Designing an antibody against a Streptomyces immunity protein

Target, an Immunity protein 35 domain-containing protein: MQAASSPVERMLKGRGLFLSVERSDAAEVVYVCVDDGLPGGYPVGYVISSRTGTWSAYARVRPGRIFATDEISSGLESVDEAVRAVVAHARYDDVLTA

Starting antibody Fv: VH: QVQLQESGPGLVKPSETLSLTCTVSGGPPIFFPFNYGWIRQPPGKGLEWIGSIDSDGKTYYNPSLKSRVTISVDTSKNQFSLKMNSMTAADTAVYYCARELPYSDSDSGYSDMTLVEYWGQGTLVTVSS VL: QSALTQPPSVSGAPGQRVAISCTGSSASSGFSNPVHWYQQLPRTAPKLLIYGADSRASGVPDRFSGSQSGTSASLVITGLQPEDEADYFCQSYDSSLGVFVFGTGTKVTVL

Here is the predicted structure of the unmutated complex.
């Protein structure tokens, strides 16, 4: 199971976020989730590995698209970079207030 | 680890509608990036893809089956379903649900590596009077 | 919507090499995308064996290898073992139609 570095995990915790890892043979998917006090949280973006060891980041950036994400970046060299990209772009205030 | 479990009747009469449900457990909810689908295998024969549903609810169907197939998702129950109308003896098969990974790897020169990651154990559906 | 063509069966003695071909029905519909391979042991569900033409799934021994060129893909088993007796299916994805295309399947028999 691959997780982000300690600095990234501390940054996530300070924003009420956490990571949930889903590994398959073809790819590793790391969800960025809002800690909403419920088991499992609410995913607001994810990062996914490639066979060459790079990462792509996807985030919920548009209001009203509850389950859709947009690609933020691709070809990133670390999971840390990709997670930071999700955090910088994800919009989820309307999920928490709804 | 994700698990997929088919449920539904094992016996269907000719002309009736098959209804199967797949429950997804042990992993993330039904959510991007994964798609979910149905594949069948008549006894002693090959695999036939029936259709898939993506995380936005868009469906994709095998053109040869499209007129009688409906796939749906219930995200609150973490389930997706298959309905197939007008069943005949030719539809007797093991039915599998599956998690699919739509995937691109531009570094390798391929634009779409979509594959089936995980299969359910399968459920035999027999169409017989 | 055409199936990918595979030989119906191949056989070999333990320790030998077998190869399974997978060919598309046309260059425009079959293999602009990578071919994946699934192993189906008797009375079990298929499971992912080779993905992206040449990458082994977790736990797959290195005697299994894949390759792909043009409209043709190949699965090779070296050092054939009795437990390799199974059905093998290739699969591609037609991104223009959004459909999965499976091969006709190959039964591997260990003599």
């Amino acid at each position: 199971m691959q997780a982000a570095s300690s600095p990234v995990e501390r940054m996530l915790k300070g924003r009420g976020l956490f990571l949930s890892v889903e590994r398959s043979d073809a790819a590793e998917v790391v969800y960025v989730c809002v800690d909403d006090g419920l088991p499992g949280g609410y995913p607001v973006g994810y990062v996914i590995s490639s066979r060459t060891g790079t990462w792509s980041a996807y985030a919920r950036v548009r209001p009203g698209r509850i389950f859709a994400t947009d690609e933020i970046s691709s070809g990133l060299e670390s999971v840390d970079e990709a997670v930071r990209a999700v955090v910088a772009h994800a919009r989820y205030d309307d999920v928490l207030t709804a | 680890q994700v698990q997929l479990q088919e449920s539904g009747p094992g016996l269907v009469k000719p002309s009736e509608t098959l209804s199967l449900t797949c429950t997804v457990s042990g992993g993330p909810p039904i959510f991007f990036p994964f798609n979910y689908g149905w594949i069948r295998q008549p006894p002693g024969k090959g695999l036939e893809w029936i259709g898939s549903i993506d995380s936005d609810g868009k469906t994709y169907y095998n053109p040869s089956l499209k007129s009688r197939v409906t796939i749906s998702v219930d995200t609150s129950k973490n389930q997706f379903s298959l309905k197939m109308n007008s069943m005949t003896a030719a539809d007797t098969a093991v039915y599998y649900c599956a998690r699919e990974l739509p995937y691109s790897d531009s570094d390798s020169g391929y634009s779409d590596m979509t594959l089936v990651e995980y299969w359910g154990q399968g459920t035999l559906v027999t169409v017989s009077s | 919507q055409s199936a990918l063509t595979q030989p119906p069966s191949v056989s070999g003695a333990p320790g030998q090499r077998v190869a399974i071909s997978c060919t598309g029905s046309s260059a425009s519909s079959g293999f602009s995308n990578p071919v994946h391979w699934y192993q189906q042991l008797p009375r079990t569900a298929p499971k992912l064996l080779i993905y992206g033409a040449d990458s082994r799934a977790s736990g797959v021994p290195d005697r299994f290898s894949g390759s792909q060129s043009g409209t043709s893909a190949s699965l090779v088993i070296t050092g054939l073992q009795p437990e390799d007796e199974a059905d093998y299916f290739c699969q591609s994805y037609d991104s223009s139609l959004g459909v999965f295309v499976f091969g006709t399947g190959t039964k591997v028999t260990v003599l």

The site spans target strands bearing E22, V29, Y31 and Y46, and loops bearing D25, R51 and F67. HC and LC mark the antibody's heavy and light chains, each numbered sequentially. All structures and outcomes here are computed predictions, untested by experiment.

1. Q: What is the call on LC Y51→K: keep, cut or indifferent?
A: Cut; predicted binding worsens sharply. This framework tyrosine packs on target D25 and A26 and hydrogen-bonds to the D25 backbone. Lysine yields no reliable pose, suggesting that a positive charge cannot replace the ring.

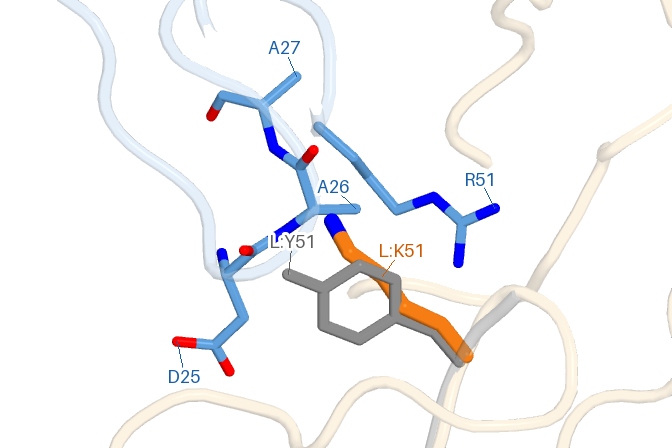
LC Y51→K overlaid on the earlier pose near target D25 and A26, with the old side chain gray, the new one orange and the target blue. Dashes in these pictures mark polar contacts in a single prediction; the text counts only contacts that most of the models share.

2. Q: Is HC D107→G + LC S55→D a stronger or weaker binder than the running best?
A: Much weaker, by prediction. HC D107 hydrogen-bonds to target T52, and LC S55 to target R51. Glycine removes a bonding side chain, while aspartate may crowd the acidic groups already around R51. The pose becomes uncertain, and either substitution could be responsible.

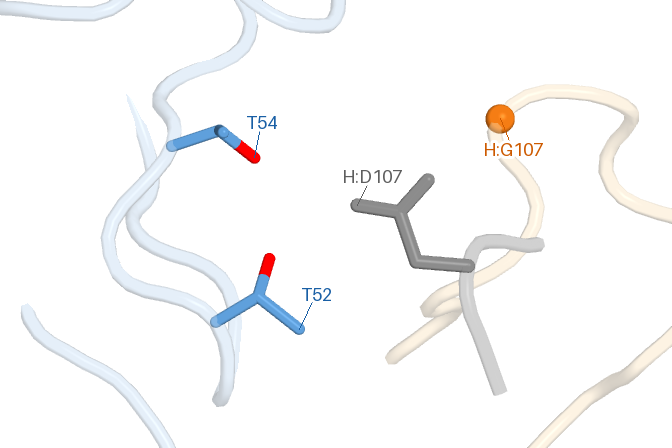
HC D107→G overlaid on the earlier pose near target T52 and T54.

3. Q: If we swap in HC F32→L + LC Y51→R, does the binder hold on any differently?
A: Yes, it is predicted to lose much of its hold. HC F32 in CDR-H1 packs on target Y46, F67 and T69, and its backbone bonds to target Y31. The variant sheds two interface rings and has no dependable pose; the LC substitution echoes the earlier lysine.

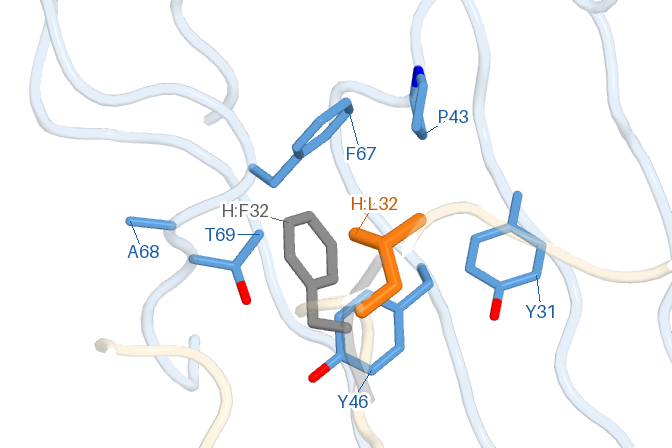
HC F32→L near target Y31, Y46, F67 and T69.

4. Q: How would binding shift with HC D56→W + LC A57→K?
A: It would likely weaken greatly. HC D56 grazes target R65, F67 and A68, while LC A57 packs on target D25. Both replacements are much larger and may not fit, though no trustworthy pose shows this.

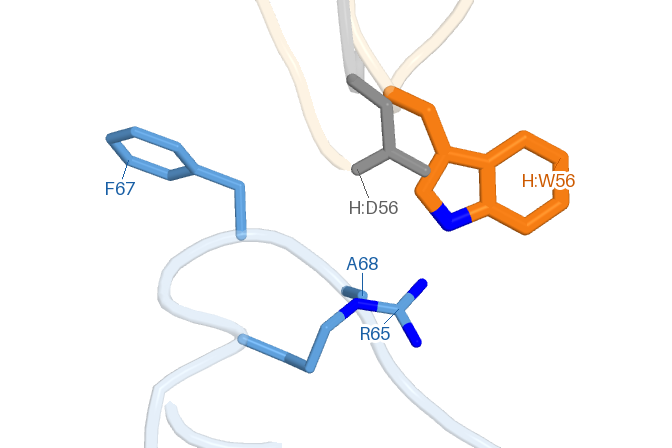
HC D56→W overlaid on the earlier pose near target R65, F67 and A68.

5. Q: Does HC I30→G bind less or more avidly than the running best?
A: Far less avidly, as modelled. HC I30 has no steady target contact, so contacts do not explain the loss of a clear pose. Glycine may make CDR-H1 too flexible.

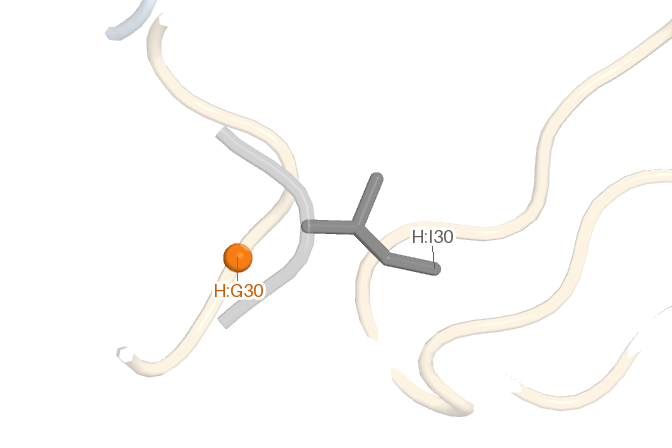
HC I30→G, with no target residue close enough to draw.

6. Q: Keep, cut or indifferent on HC G27→S + HC L101→I?
A: Cut; predicted binding falls steeply. HC G27 only brushes target E22, and HC L101 lies lightly against target S24, A26, A27 and I48. Such faint contacts explain little of why the pose becomes unreliable; loop shape may be disturbed.

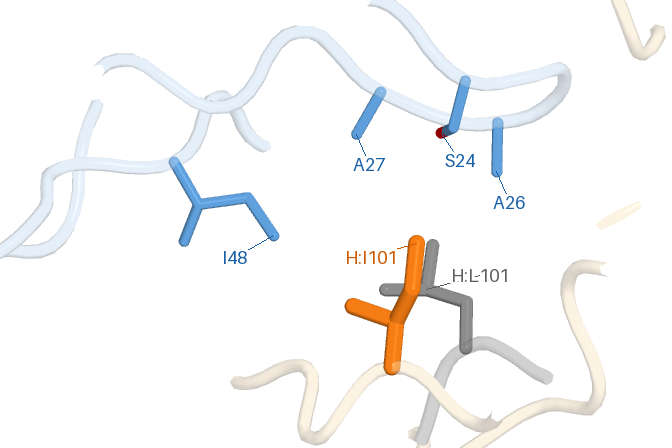
HC L101→I near target S24, A26, A27 and I48.

7. Q: Is HC F32→P + LC G98→R stronger or weaker than the running best?
A: Stronger, by prediction, and it becomes the running best. Proline retains the backbone bond to target Y31 and the packing on Y46 and F67, but gives up T69. HC T75 now meets target F67 and HC Y118 meets target D25, while HC P33 leaves target Y31. LC 98 has no steady contact before or after. Proline may fix the loop in a useful shape, but neither substitution is tested alone.

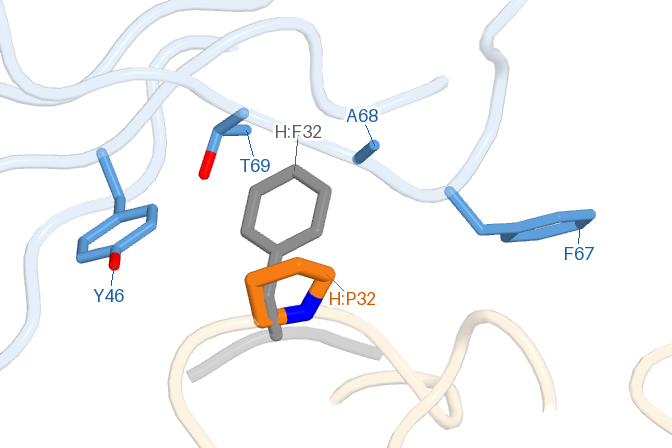
HC F32→P near target Y46, F67, A68 and T69.

8. Q: With HC S55→L + HC D56→T swapped in, does the hold change?
A: Yes, the modelled hold is far poorer. In the running best, these CDR-H2 residues supply a hydrogen bond to the target F67 backbone and a salt bridge to target R65, respectively. Leucine has no hydroxyl and threonine no charge, which may explain why no firm pose emerges.

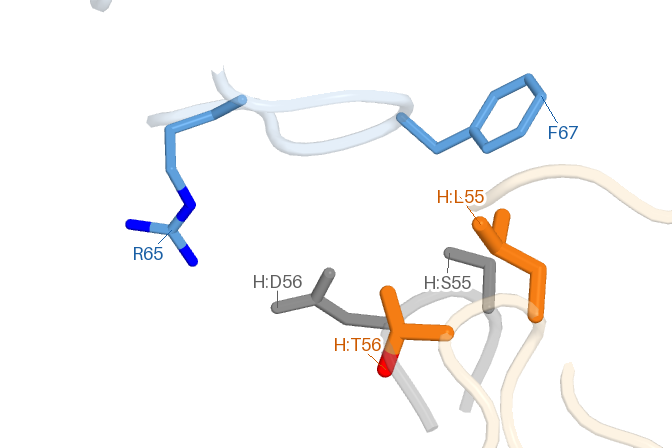
HC S55→L + HC D56→T near target R65 and F67.

9. Q: How would binding shift with HC P32→I + HC Y103→H?
A: It would likely weaken a great deal. HC Y103 in CDR-H3 packs on target I48 and bonds to the target S49 backbone, which the shorter histidine may not reach. Isoleucine also removes proline's restraint on CDR-H1. The pose is unresolved, and the effects cannot be separated.

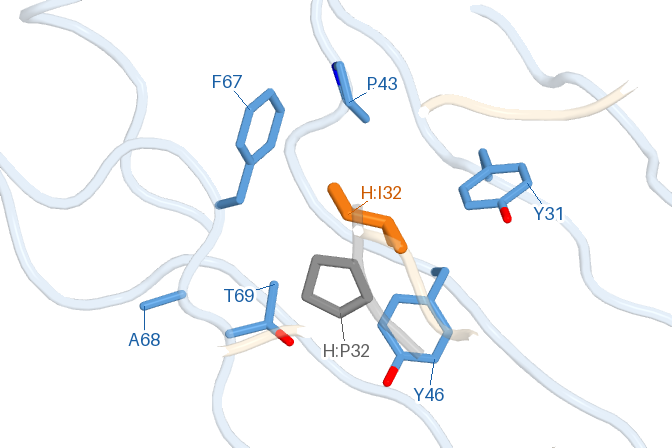
HC P32→I near target Y31, Y46 and F67.

10. Q: Does HC P32→V bind less or more avidly?
A: Far less avidly, in the prediction, with no convincing pose. Valine is close to proline in size and could also pack on target Y46 and F67, so proline's backbone restraint probably matters more than its bulk.

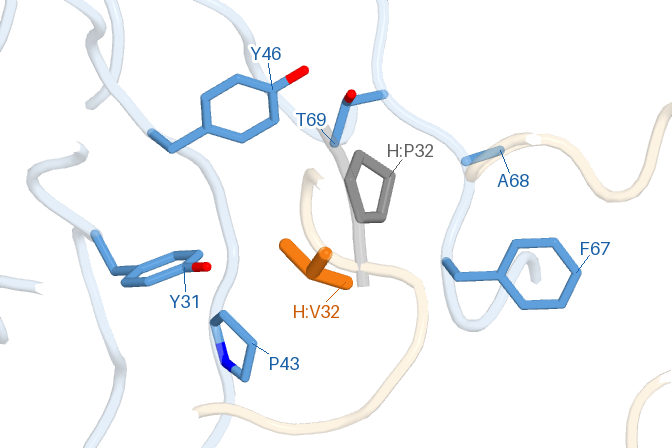
HC P32→V near target Y31, Y46 and F67.

11. Q: What is the call on HC F31→W + HC Y110→K?
A: Keep; predicted binding improves greatly, making this the running best. Tryptophan preserves packing on target Y31, P43 and F67, and trades T69 for C33. HC 110 loses its faint touch on target R51, and HC S55 its bond to target F67. The broader ring plausibly covers this hydrophobic patch better, though the lysine may contribute.

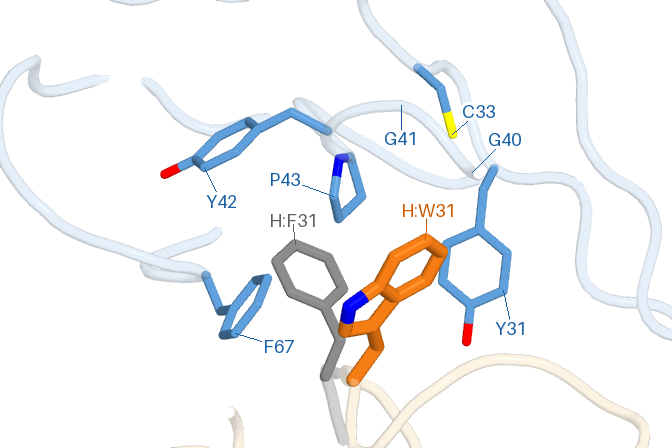
HC F31→W near target Y31, C33, P43 and F67.

12. Q: Is HC P33→A stronger or weaker than the running best?
A: Stronger, as computed, and it is carried forward. Alanine keeps proline's packing on target V29 and Y46 and adds Y31. HC P32 gains target T69, HC F34 gains target V29, and HC S55 recovers its bond to target F67. Removing the second consecutive proline may let the loop settle closer.

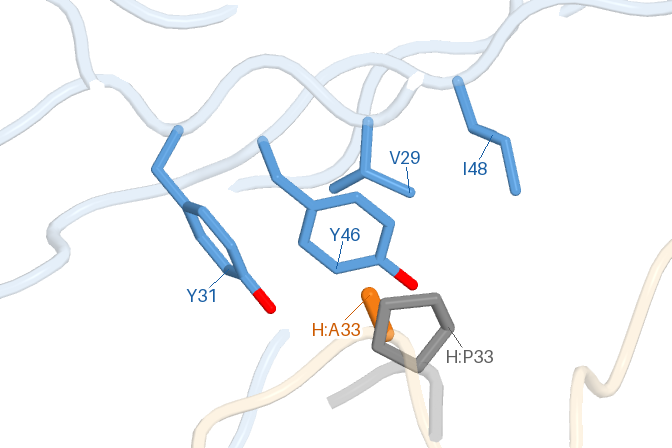
HC P33→A near target V29, Y31 and Y46.

13. Q: If we swap in HC F34→L, does the binder hold on differently?
A: Yes, its predicted hold drops sharply. Phenylalanine lies against target E22 and V29, whereas leucine gives no credible pose. Hydrophobicity alone seems insufficient without the broad, flat ring.

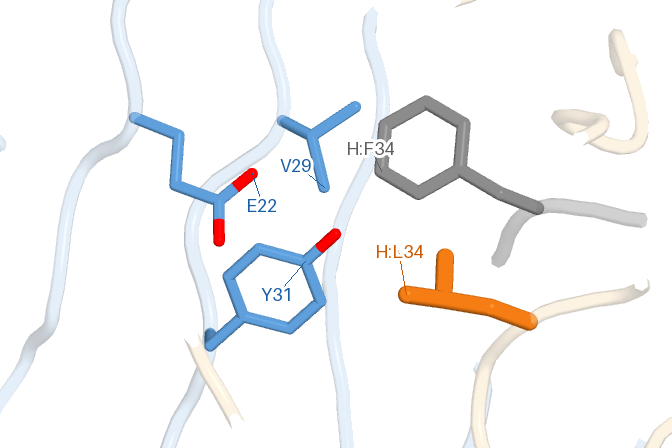
HC F34→L near target E22, V29 and Y31.

14. Q: How would binding shift with HC I30→W + HC P32→V?
A: It would likely weaken substantially. HC 30 goes from grazing target F67 to packing on C33, G40, G41 and P43, but HC W31 loses target Y31, C33 and P43. Valine packs on target Y31, P43 and Y46, without proline's backbone bond or its F67 and T69 contacts. LC S58 gains packing on target D25. The tryptophans appear to compete for one patch, although valine alone was already costly in an earlier design.

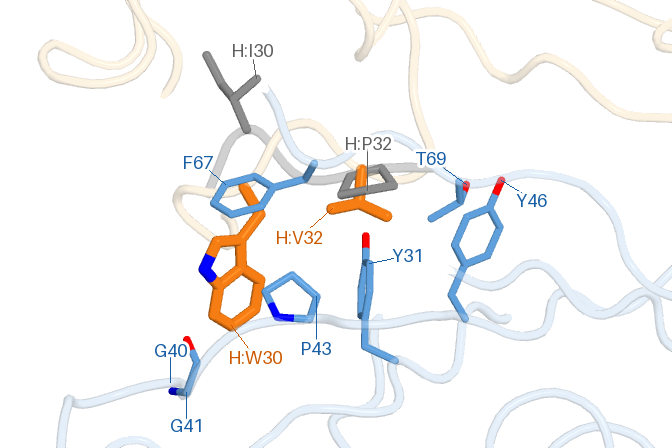
HC I30→W + HC P32→V near target Y31, G40, G41, P43 and Y46.

15. Q: Does HC W31→L + HC S104→P bind less or more avidly?
A: Far less avidly, as modelled. Of tryptophan's partners, leucine keeps only target Y31, and HC 104 remains marginal near target S50. HC P32 gains packing on target Y31, but HC F34 leaves target V29, and the bonds from HC S55 to target F67 and LC S55 to target R51 disappear. Leucine is probably too small, though the new proline may also distort CDR-H3.

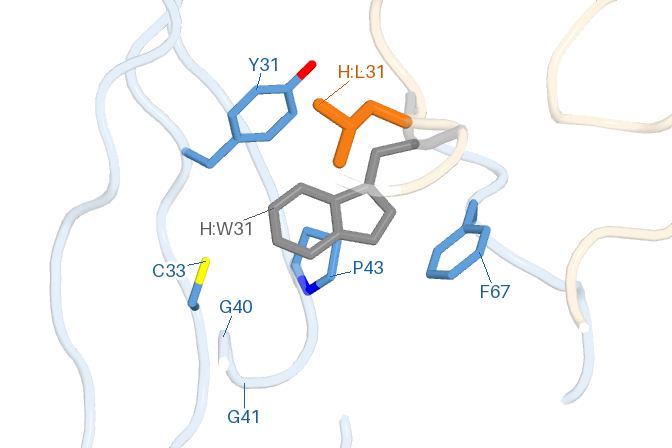
HC W31→L near target Y31, C33, P43 and F67.

16. Q: Keep, cut or indifferent on HC P32→A?
A: Cut; predicted binding worsens greatly, and the pose is uncertain. Proline bonds through its backbone to target Y31 and packs on Y46, F67 and T69. Alanine offers neither its rigidity nor the original phenylalanine's surface, a likely reason for the loss.

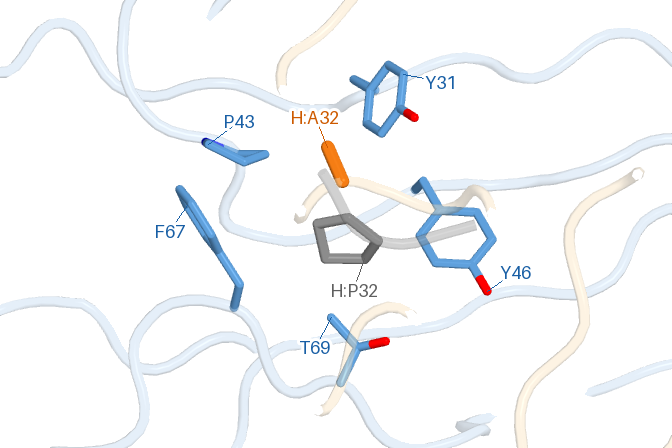
HC P32→A overlaid on the earlier pose near target Y31, Y46, F67 and T69.

The overall best is variant 12, carrying HC F31→W + HC F32→P + HC P33→A + HC Y110→K + LC G98→R. It has a confidently modelled interface and is predicted to bind far better than the start.

Final antibody Fv: VH: QVQLQESGPGLVKPSETLSLTCTVSGGPPIWPAFNYGWIRQPPGKGLEWIGSIDSDGKTYYNPSLKSRVTISVDTSKNQFSLKMNSMTAADTAVYYCARELPYSDSDSGKSDMTLVEYWGQGTLVTVSS VL: QSALTQPPSVSGAPGQRVAISCTGSSASSGFSNPVHWYQQLPRTAPKLLIYGADSRASGVPDRFSGSQSGTSASLVITGLQPEDEADYFCQSYDSSLRVFVFGTGTKVTVL

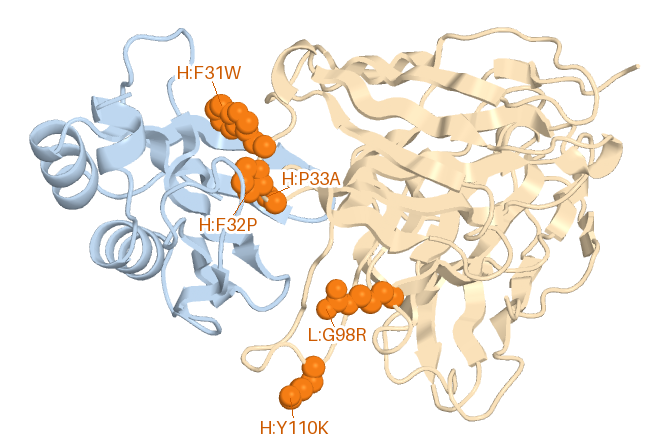
The final complex, with the target pale blue, the binder pale orange and the side chains that differ from the start as orange spheres.

The predictions favor a well-shaped CDR-H1 over the target's hydrophobic patch: a large aromatic at HC 31 against target Y31, C33, P43 and F67, proline at HC 32, a small alanine at HC 33, and phenylalanine at HC 34 against target E22 and V29.

Around that patch, the favored design keeps complementary polar groups. HC R99 pairs with target E22, HC D56 with target R65, and HC D105 and LC D54 with target R51. The hydroxyls of HC S55, HC Y103 and LC Y51 suit exposed target backbone at F67, S49 and D25, respectively. Several of these residues were changed only in pairs or not at all, so their individual importance is less certain.

The predictions argue against leucine at HC 31 or 34, aliphatic replacements for HC P32, glycine at HC 30, and positive charge in place of LC Y51. They also caution against added bulk at HC 30, where new contacts may come at the expense of HC W31.